The target was a CRP-like cAMP-binding protein from Actinomycetes, possibly a single domain of it.

Target sequence: MLGATPLFGGLGERELAGLAGRSTARRLRRGQLLFVEGELSEHLYVVASGRVKVLVTSPRGEELLLSVVGPGDALGELSVLDGLPRSATAEAIEDTTLVSVPSVVVAELLASSPGLALSWAQELSASVRRLTGSTSDLVFLDLPRRLAKFLLGADSGGTVELGLSQSELAARLGVARQSLNRALSSLQNRGWVRVDGARVVIHDRPALERFSSS

Starting minibinder sequence: MDEVEEKTIKIYEEFKDGKLTPEELRKALKDVVDDEDAEIFAGFFELFVKNGKAKDPEDVLYILRGRRRRRRR

Predicted starting complex, target first:
Amino acid sequence: MLGATPLFGGLGERELAGLAGRSTARRLRRGQLLFVEGELSEHLYVVASGRVKVLVTSPRGEELLLSVVGPGDALGELSVLDGLPRSATAEAIEDTTLVSVPSVVVAELLASSPGLALSWAQELSASVRRLTGSTSDLVFLDLPRRLAKFLLGADSGGTVELGLSQSELAARLGVARQSLNRALSSLQNRGWVRVDGARVVIHDRPALERFSSS
Amino acid sequence: MDEVEEKTIKIYEEFKDGKLTPEELRKALKDVVDDEDAEIFAGFFELFVKNGKAKDPEDVLYILRGRRRRRRR
Repeated sequence: MLGATPLFGGLGERELAGLAGRSTARRLRRGQLLFVEGELSEHLYVVASGRVKVLVTSPRGEELLLSVVGPGDALGELSVLDGLPRSATAEAIEDTTLVSVPSVVVAELLASSPGLALSWAQELSASVRRLTGSTSDLVFLDLPRRLAKFLLGADSGGTVELGLSQSELAARLGVARQSLNRALSSLQNRGWVRVDGARVVIHDRPALERFSSS
Repeated sequence: MDEVEEKTIKIYEEFKDGKLTPEELRKALKDVVDDEDAEIFAGFFELFVKNGKAKDPEDVLYILRGRRRRRRR
């Protein structure tokens, strides 16, 4: 969720050495949980390799994918800030290794380093702004439009490398896989995109842009 | 600066310059330090590079020295 480097930016020799000295490695196999929503917080994690999905689950068991994090990204930072239980579940989507940092070490650094605390506040502010946009999209856009907007935001030279399974993408958009497939087919039938294995090719970006904002 | 420190800094410089994938980074580090330290260094190196504000080679030494202190127990 938060950017990785600002979390530990501006640290000097004593702080970095202390942080590194009190860190351990954590390993997960694909499908293993790093932590679950509601669990007490004891560690912050930085991804060294692999990928971890962050999700919440409705009372009926429906999953909403909040983010996927990879190398250099941090997990579990909110509980360090507010002392509350984990706000989401974290699950490895491939074999993953992480640096595990005790929450108390991070809290001590935040308390003693105003520059670090400011960096965390700035990253949290950015996250709130992104959440505001995502919430607005859920209120004002139907699924095909939300999918179009997602593809446009992930576009690199006319191609989107999804990096997610279709089940994970459906969870990212808060829908069942069948609904996602119908939305993808809709955009493809209009000639705006083409699904090509694990990637989506954007054929008509201007049309997709007009659609996402209509 | 000893041989482990020099090798670790060279690995960091290669990674910072985009010459190593995350997996290649871990492999290279495992040739120089033990497996846990390699994972810890890989995580910090990924963290340092991700924002495009790569840290000085001195920061690599700080991390390594922190890991060495842990081993005195």

All structures and binding effects described here were computed, and none was measured.

## Mutant 1: G66A

Gly66, in the binder's fourth helix, only grazed target Ala17 and Gly21. The G66A swap was predicted to be damaging, so the starting design remained the running best. The new methyl group rested on target Ala17 and binder Tyr62 gained a hydrogen bond to target Glu13, but Tyr62 lost its contact with target Leu16, as did binder Arg70 with target Gly21. Even this little extra bulk may have disturbed how the helix sat.

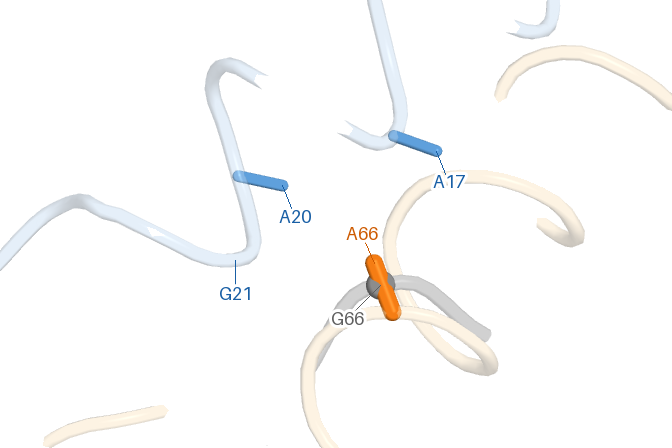
G66A beside target Ala17, Ala20 and Gly21, with the old residue in gray, the new one in orange and the target's residues in blue. The close-ups each come from a single predicted structure, whose polar contacts are dashed; the text counts only contacts that most of the models share.

## Mutant 2: F44L and R70K

Binder Phe44, in the third helix, lay against target Leu19 and Ala20, and binder Arg70 against target Gly21. Together, F44L and R70K were predicted to be severely damaging and were dropped. The binder could no longer be placed reliably. Leucine may have filled the hydrophobic patch less well than a ring, though the lysine could also have been responsible.

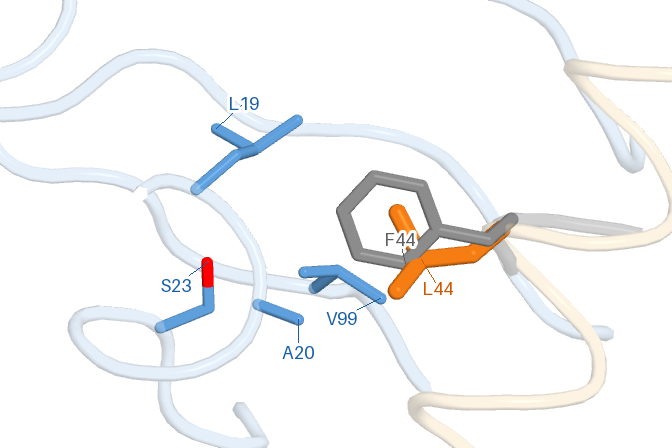
F44L with target Leu19, Ala20, Ser23 and Val99.

## Mutant 3: E58S and Y62A

In the binder's fourth helix, Glu58 had no steady partner, while Tyr62 covered target Gly12, Glu13 and Leu16. E58S with Y62A was predicted to be advantageous and became the running best. Ser58 hydrogen-bonded to target Glu13, and both new residues nestled against it. Replacing an acid near that glutamate with a hydrogen-bond donor plausibly helped, but so might removing the bulky ring.

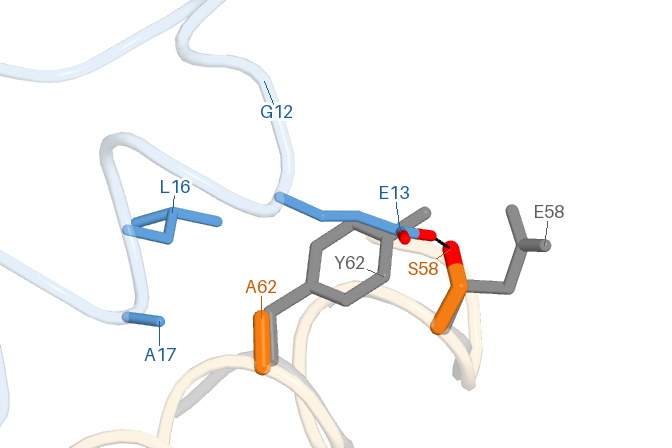
Y62A and E58S near target Gly12, Glu13, Leu16 and Ala17.

## Mutant 4: I40L and A62V

Ile40, in the binder's third helix, touched target Ser23, Thr24, Ala25 and Val99, and binder Ala62 touched target Glu13. I40L and A62V were predicted to be tolerated, with no clear gain, so the running best stood. Leu40 kept the same partners, as suits a similar hydrophobic residue, and Val62 also reached target Leu16 and Ala17. Losses elsewhere, including binder Glu36's hydrogen bond to the target Ala25 backbone, may have offset the added packing.

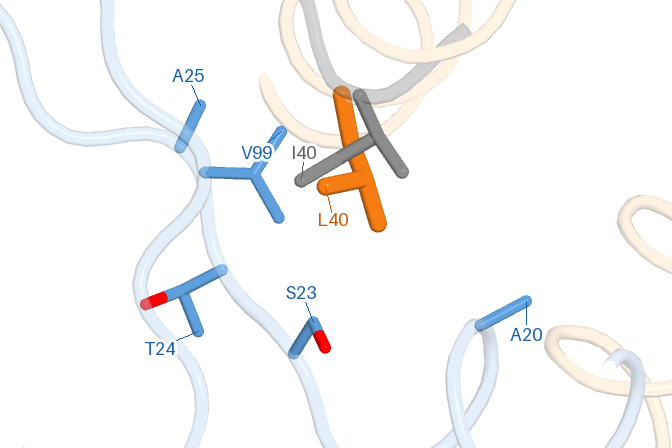
I40L against target Ser23, Thr24, Ala25 and Val99.

## Mutant 5: F44Y and K53Q

Binder Phe44 still rested on target Leu19 and Ala20, while Lys53, in a binder loop, made no lasting contact. The prediction for F44Y with K53Q was advantageous, and both swaps were carried forward. Tyr44 kept the old partners, added target Phe8 and Val99, and hydrogen-bonded to target Ser23. Gln53 met target Pro6 and Gly9. Tyrosine seemed to suit a hydrophobic patch with a polar rim, although its contribution could not be separated from the glutamine's.

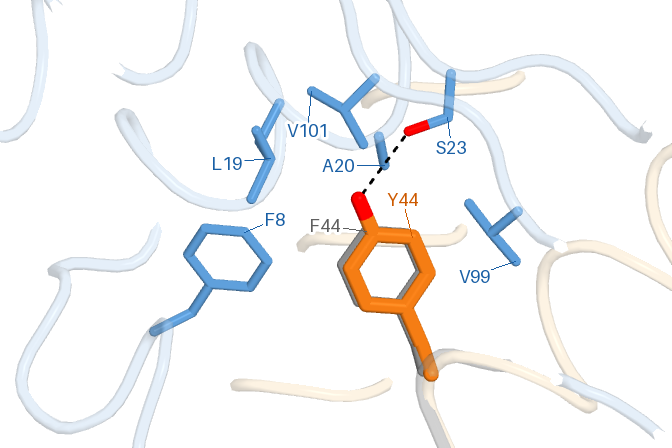
F44Y among target Phe8, Leu19, Ala20, Ser23 and Val99.

## Mutant 6: E46I, A62V and R69S

Binder Glu46 touched target Pro71, binder Ala62 touched target Glu13, and binder Arg69 just brushed target Ala17. Combining E46I, A62V and R69S was predicted to be damaging, and none was kept. Ile46 added target Gly72, Val62 again reached target Leu16 and Ala17, and Ser69 had no steady partner. The contacts did not explain the decline, a reminder that more packing need not mean a better design.

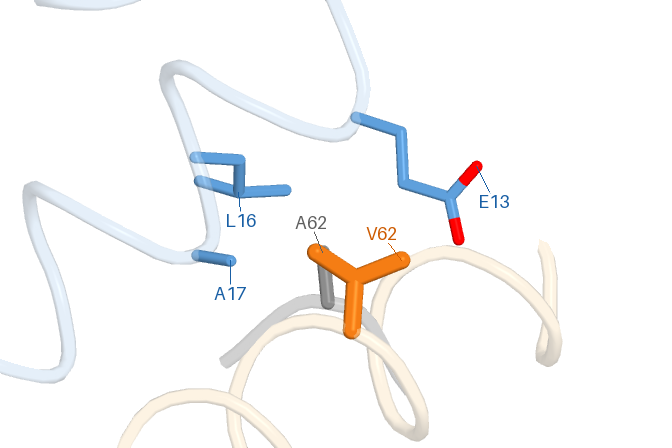
A62V beside target Glu13, Leu16 and Ala17.

## Mutant 7: E39L and Q53L

Binder Glu39 lay on target Thr97, and binder Gln53 on target Pro6 and Gly9. E39L plus Q53L was predicted to be highly damaging, leaving the running best unchanged. The binder shifted: Leu39 made no stable contact, and Leu53 landed on target strand residues including Ala25, Ala48 and Val99. New hydrophobic surface may have encouraged a different, poorer arrangement.

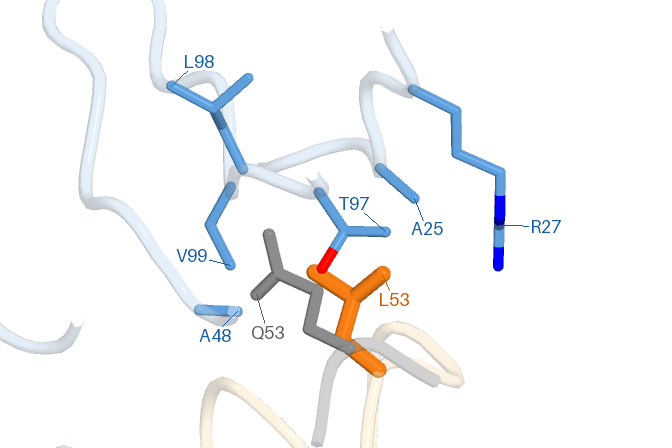
Q53L near target Ala25, Ala48, Thr97, Leu98 and Val99, with the old binder laid onto the new pose.

## Mutant 8: Y44F, Q53G and A62F

Binder Tyr44 occupied the patch around target Leu19 and bonded to target Ser23. Binder Gln53 touched target Pro6 and Gly9, and binder Ala62 target Glu13. Y44F, Q53G and A62F were predicted to be damaging as a set and were discarded. Phe44 lost the hydrogen bond along with target Phe8 and Val99, Gly53 lost its partners, and Phe62 covered the same residues as the original tyrosine. Undoing much of the earlier changes probably explained the result, without singling out one swap.

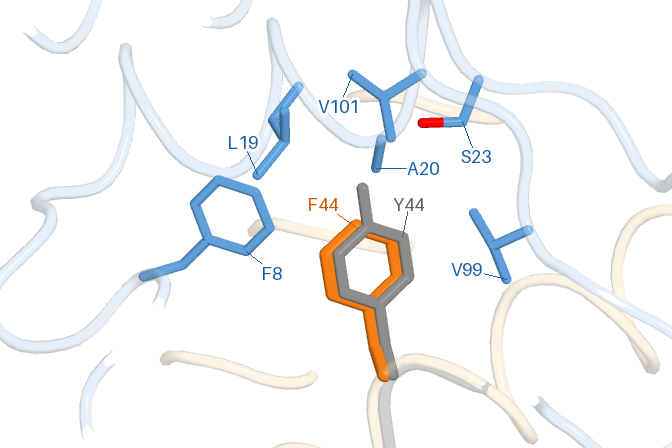
Y44F with target Phe8, Leu19, Ala20, Ser23 and Val99.

## Mutant 9: G43A

Gly43, in the binder's third helix, skimmed target Val46, Ala48 and Val99. On its own, G43A was predicted to be damaging, and the running best held. Ala43 made only faint contact. Binder Glu36 lost its bond to the target Ala25 backbone, and binder Tyr44 lost target Leu19. In this setting, the methyl group may have nudged the helix without finding a snug fit.

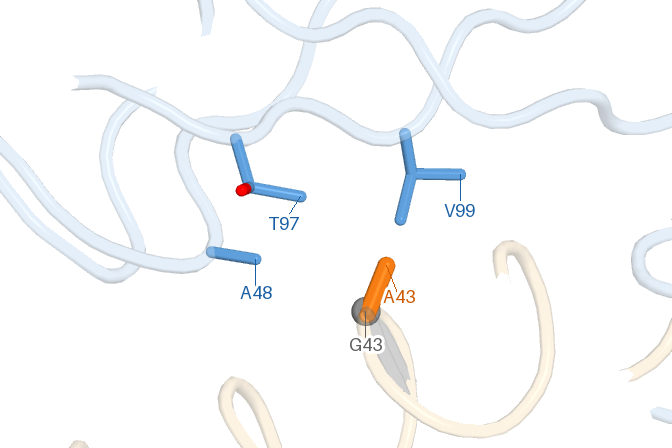
G43A near target Ala48, Thr97 and Val99, with the old binder laid onto the new pose.

## Mutant 10: I63M

Ile63, in the binder's fourth helix, touched only target Ala20. Predicted to be advantageous, I63M joined the running best. Met63 spanned target Leu16 and Ala20, and elsewhere binder Ile40 regained target Val99. A longer, unbranched side chain probably followed this hydrophobic face of the target helix better than isoleucine could.

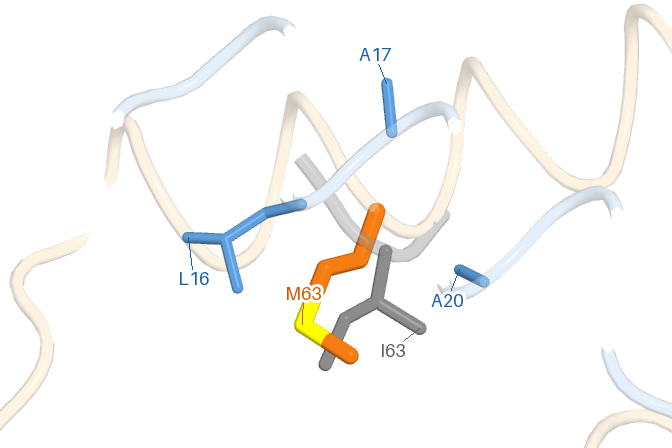
I63M against target Leu16, Ala17 and Ala20.

## Mutant 11: P22Y, G43A and L47A

Pro22, in the binder's second helix, had no steady contact, and binder Gly43 only skirted the strands around target Ala48. Binder Leu47 touched target Leu7, Phe8, Val46 and Gly72. The trio P22Y, G43A and L47A was predicted to be advantageous, and all three were carried forward.

Tyr22 lay against target Ala48 and Pro71 and hydrogen-bonded to the Ala48 backbone. Ala43 now sat on target Ala48, while Ala47 retained target Phe8 and Gly72. Binder positions 43 and 47 lie one helical turn apart, so shrinking one may have let the other grow. That could explain the contrast with G43A alone, though the tyrosine might simply have outweighed a cost.

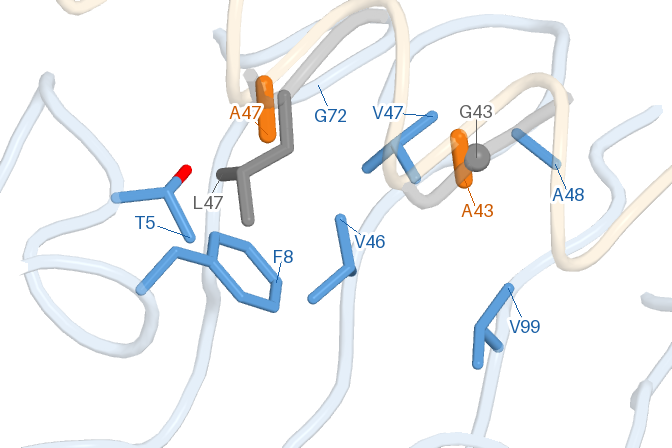
L47A and G43A among target Phe8, Val46, Ala48, Gly72 and Val99.

## Mutant 12: Y44H, M63L and R70L

Binder Tyr44 contacted target Phe8, Leu19, Ser23 and Val99, binder Met63 spanned target Leu16 and Ala20, and binder Arg70 bonded to the target Gly21 backbone. Y44H, M63L and R70L together were predicted to be severely damaging and were not kept. No dependable pose emerged. The smaller, more polar histidine may have suited the hydrophobic patch poorly, but three contact points had changed at once.

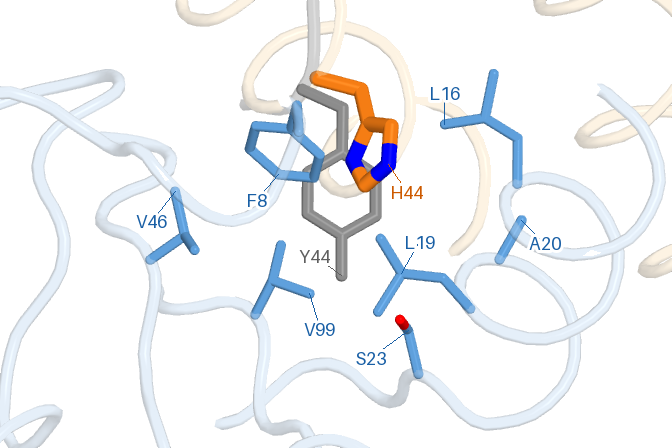
Y44H near target Phe8, Leu19, Ser23 and Val99, with the mutant laid onto the earlier design's pose.

## Mutant 13: R67L

Arg67, in the binder's fourth helix, leaned on target Ala20 and hydrogen-bonded to the backbone of target Ala20 and Ser23. R67L was predicted to be damaging, so arginine stayed. Leu67 still touched Ala20 but made neither bond. The lost bonds were the likely cause, since arginine's side chain can donate to backbone carbonyls and leucine's cannot.

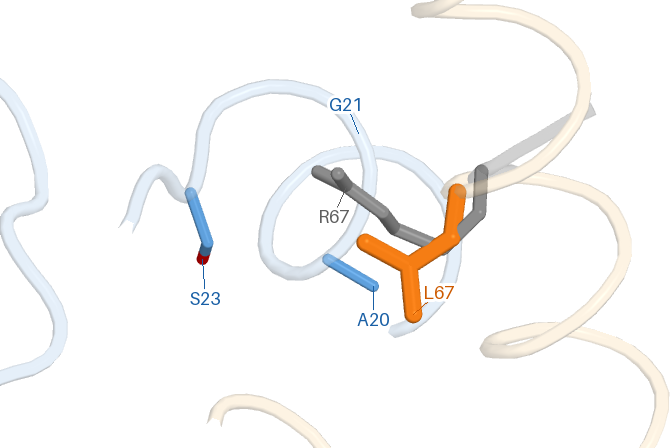
R67L beside target Ala20, Gly21 and Ser23.

## Mutant 14: I40Q, E46M and M63V

Binder Ile40 covered target Ser23, Thr24 and Val99, binder Glu46 touched target Pro71 and Gly72, and binder Met63 lay on target Leu16 and Ala20. The mutant carrying I40Q, E46M and M63V was predicted to be strongly damaging and was set aside. Its position on the target was uncertain, leaving no contacts to read. Added polarity at 40, lost charge at 46 and shorter reach at 63 were all possible causes.

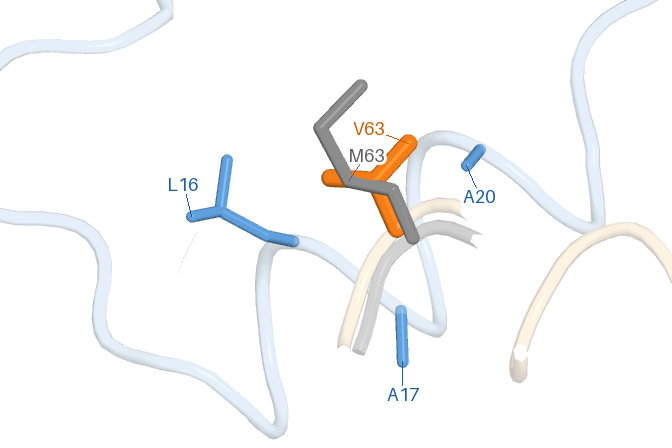
M63V near target Leu16, Ala17 and Ala20, with the mutant laid onto the earlier design's pose.

## Mutant 15: E46D

Glu46, in the binder's third helix, rested on target loop residues Pro71 and Gly72. E46D was predicted to be damaging, and glutamate was retained. Asp46 scarcely reached Gly72, binder Ala47 lost target Phe8 and Gly72, and binder Lys50 lost its salt bridge to target Asp73. Because the charge was unchanged, side-chain length probably mattered here.

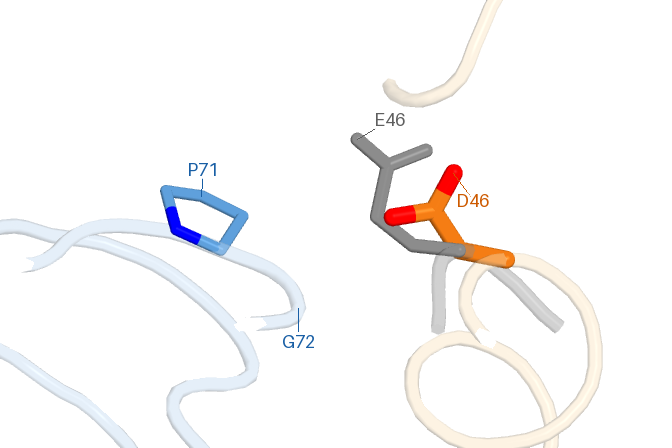
E46D beside target Pro71 and Gly72.

## Mutant 16: I40Q

This time I40Q came alone, replacing the binder isoleucine that lay on target Ser23, Thr24 and Val99. The swap was predicted to be severely damaging and was dropped. Again the binder had no reliable placement, so I40Q could have sufficed to explain mutant 14. Given that leucine had been tolerated in mutant 4, this position appeared to need a hydrophobic side chain.

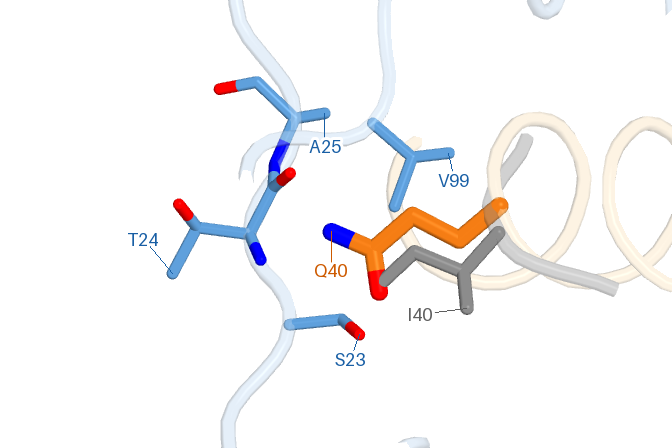
I40Q near target Ser23, Thr24, Ala25 and Val99, with the mutant laid onto the earlier design's pose.

## Mutant 17: A43G and M63I

Binder Ala43 sat on target Ala48, and binder Met63 on target Leu16 and Ala20. A43G and M63I restored the starting residues. The pair was predicted to be highly damaging, and the running best stood. No trustworthy pose was found. Both residues had served in designs containing binder Leu47, so with alanine there the interface may have depended more on Ala43, Met63 or both.

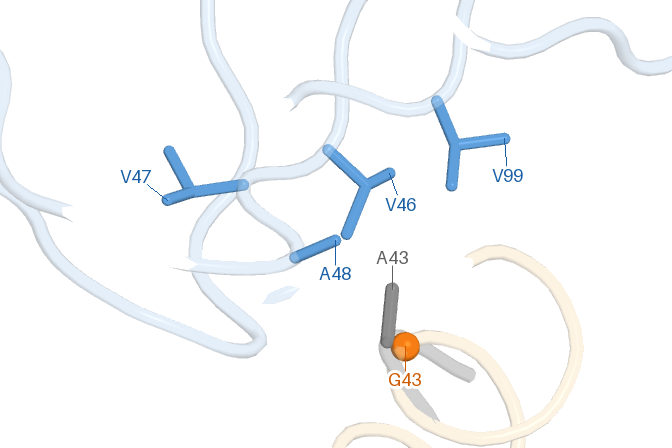
A43G near target Val46, Val47, Ala48 and Val99, with the mutant laid onto the earlier design's pose.

## The resulting design

The best design overall was mutant 11, which carried P22Y, G43A, F44Y, L47A, K53Q, E58S, Y62A and I63M. It was predicted to be far better than the start, with a confidently modelled interface.

Final sequence: MDEVEEKTIKIYEEFKDGKLTYEELRKALKDVVDDEDAEIFAAYFEAFVKNGQAKDPSDVLAMLRGRRRRRRR

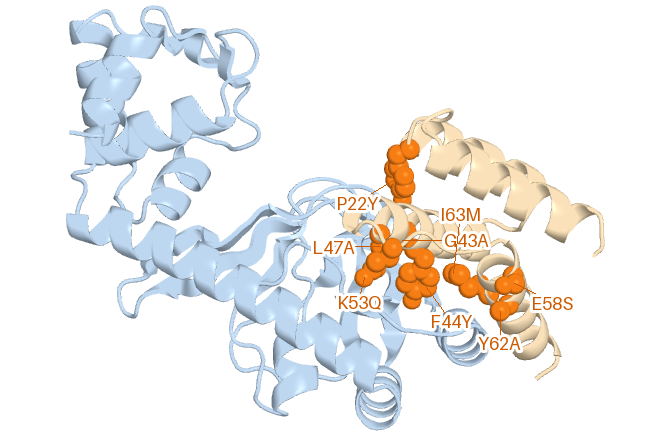
The whole final complex, with the target in pale blue, the binder in pale orange and side chains that differ from the start as orange spheres.

## What this target wants

The predictions favored a hydrophobic center on the binder's third and fourth helices. It comprised isoleucine or leucine at 40 against target Val99, tyrosine at 44 reaching target Phe8, Leu19 and Ser23, and methionine at 63 across target Leu16 and Ala20.

Around that center, they favored binder Arg67 bonding to the target backbone and binder Glu46 reaching target Pro71, with binder Lys50 paired to target Asp73. Other preferences emerged only in groups: binder Ser58 and Ala62 beside target Glu13, binder Gln53 with Tyr44, and binder Tyr22 near target Ala48 with alanines at 43 and 47.

The predictions argued against glutamine at binder position 40, the shorter acid at 46, leucine at 67 and, in the starting design, alanine at 66. Combinations that put leucine or histidine at 44, or leucines at 39 and 53, also fared badly. Alanine at 43 was disfavored alone yet belonged to the best design, so a swap had to be judged together with its neighbors.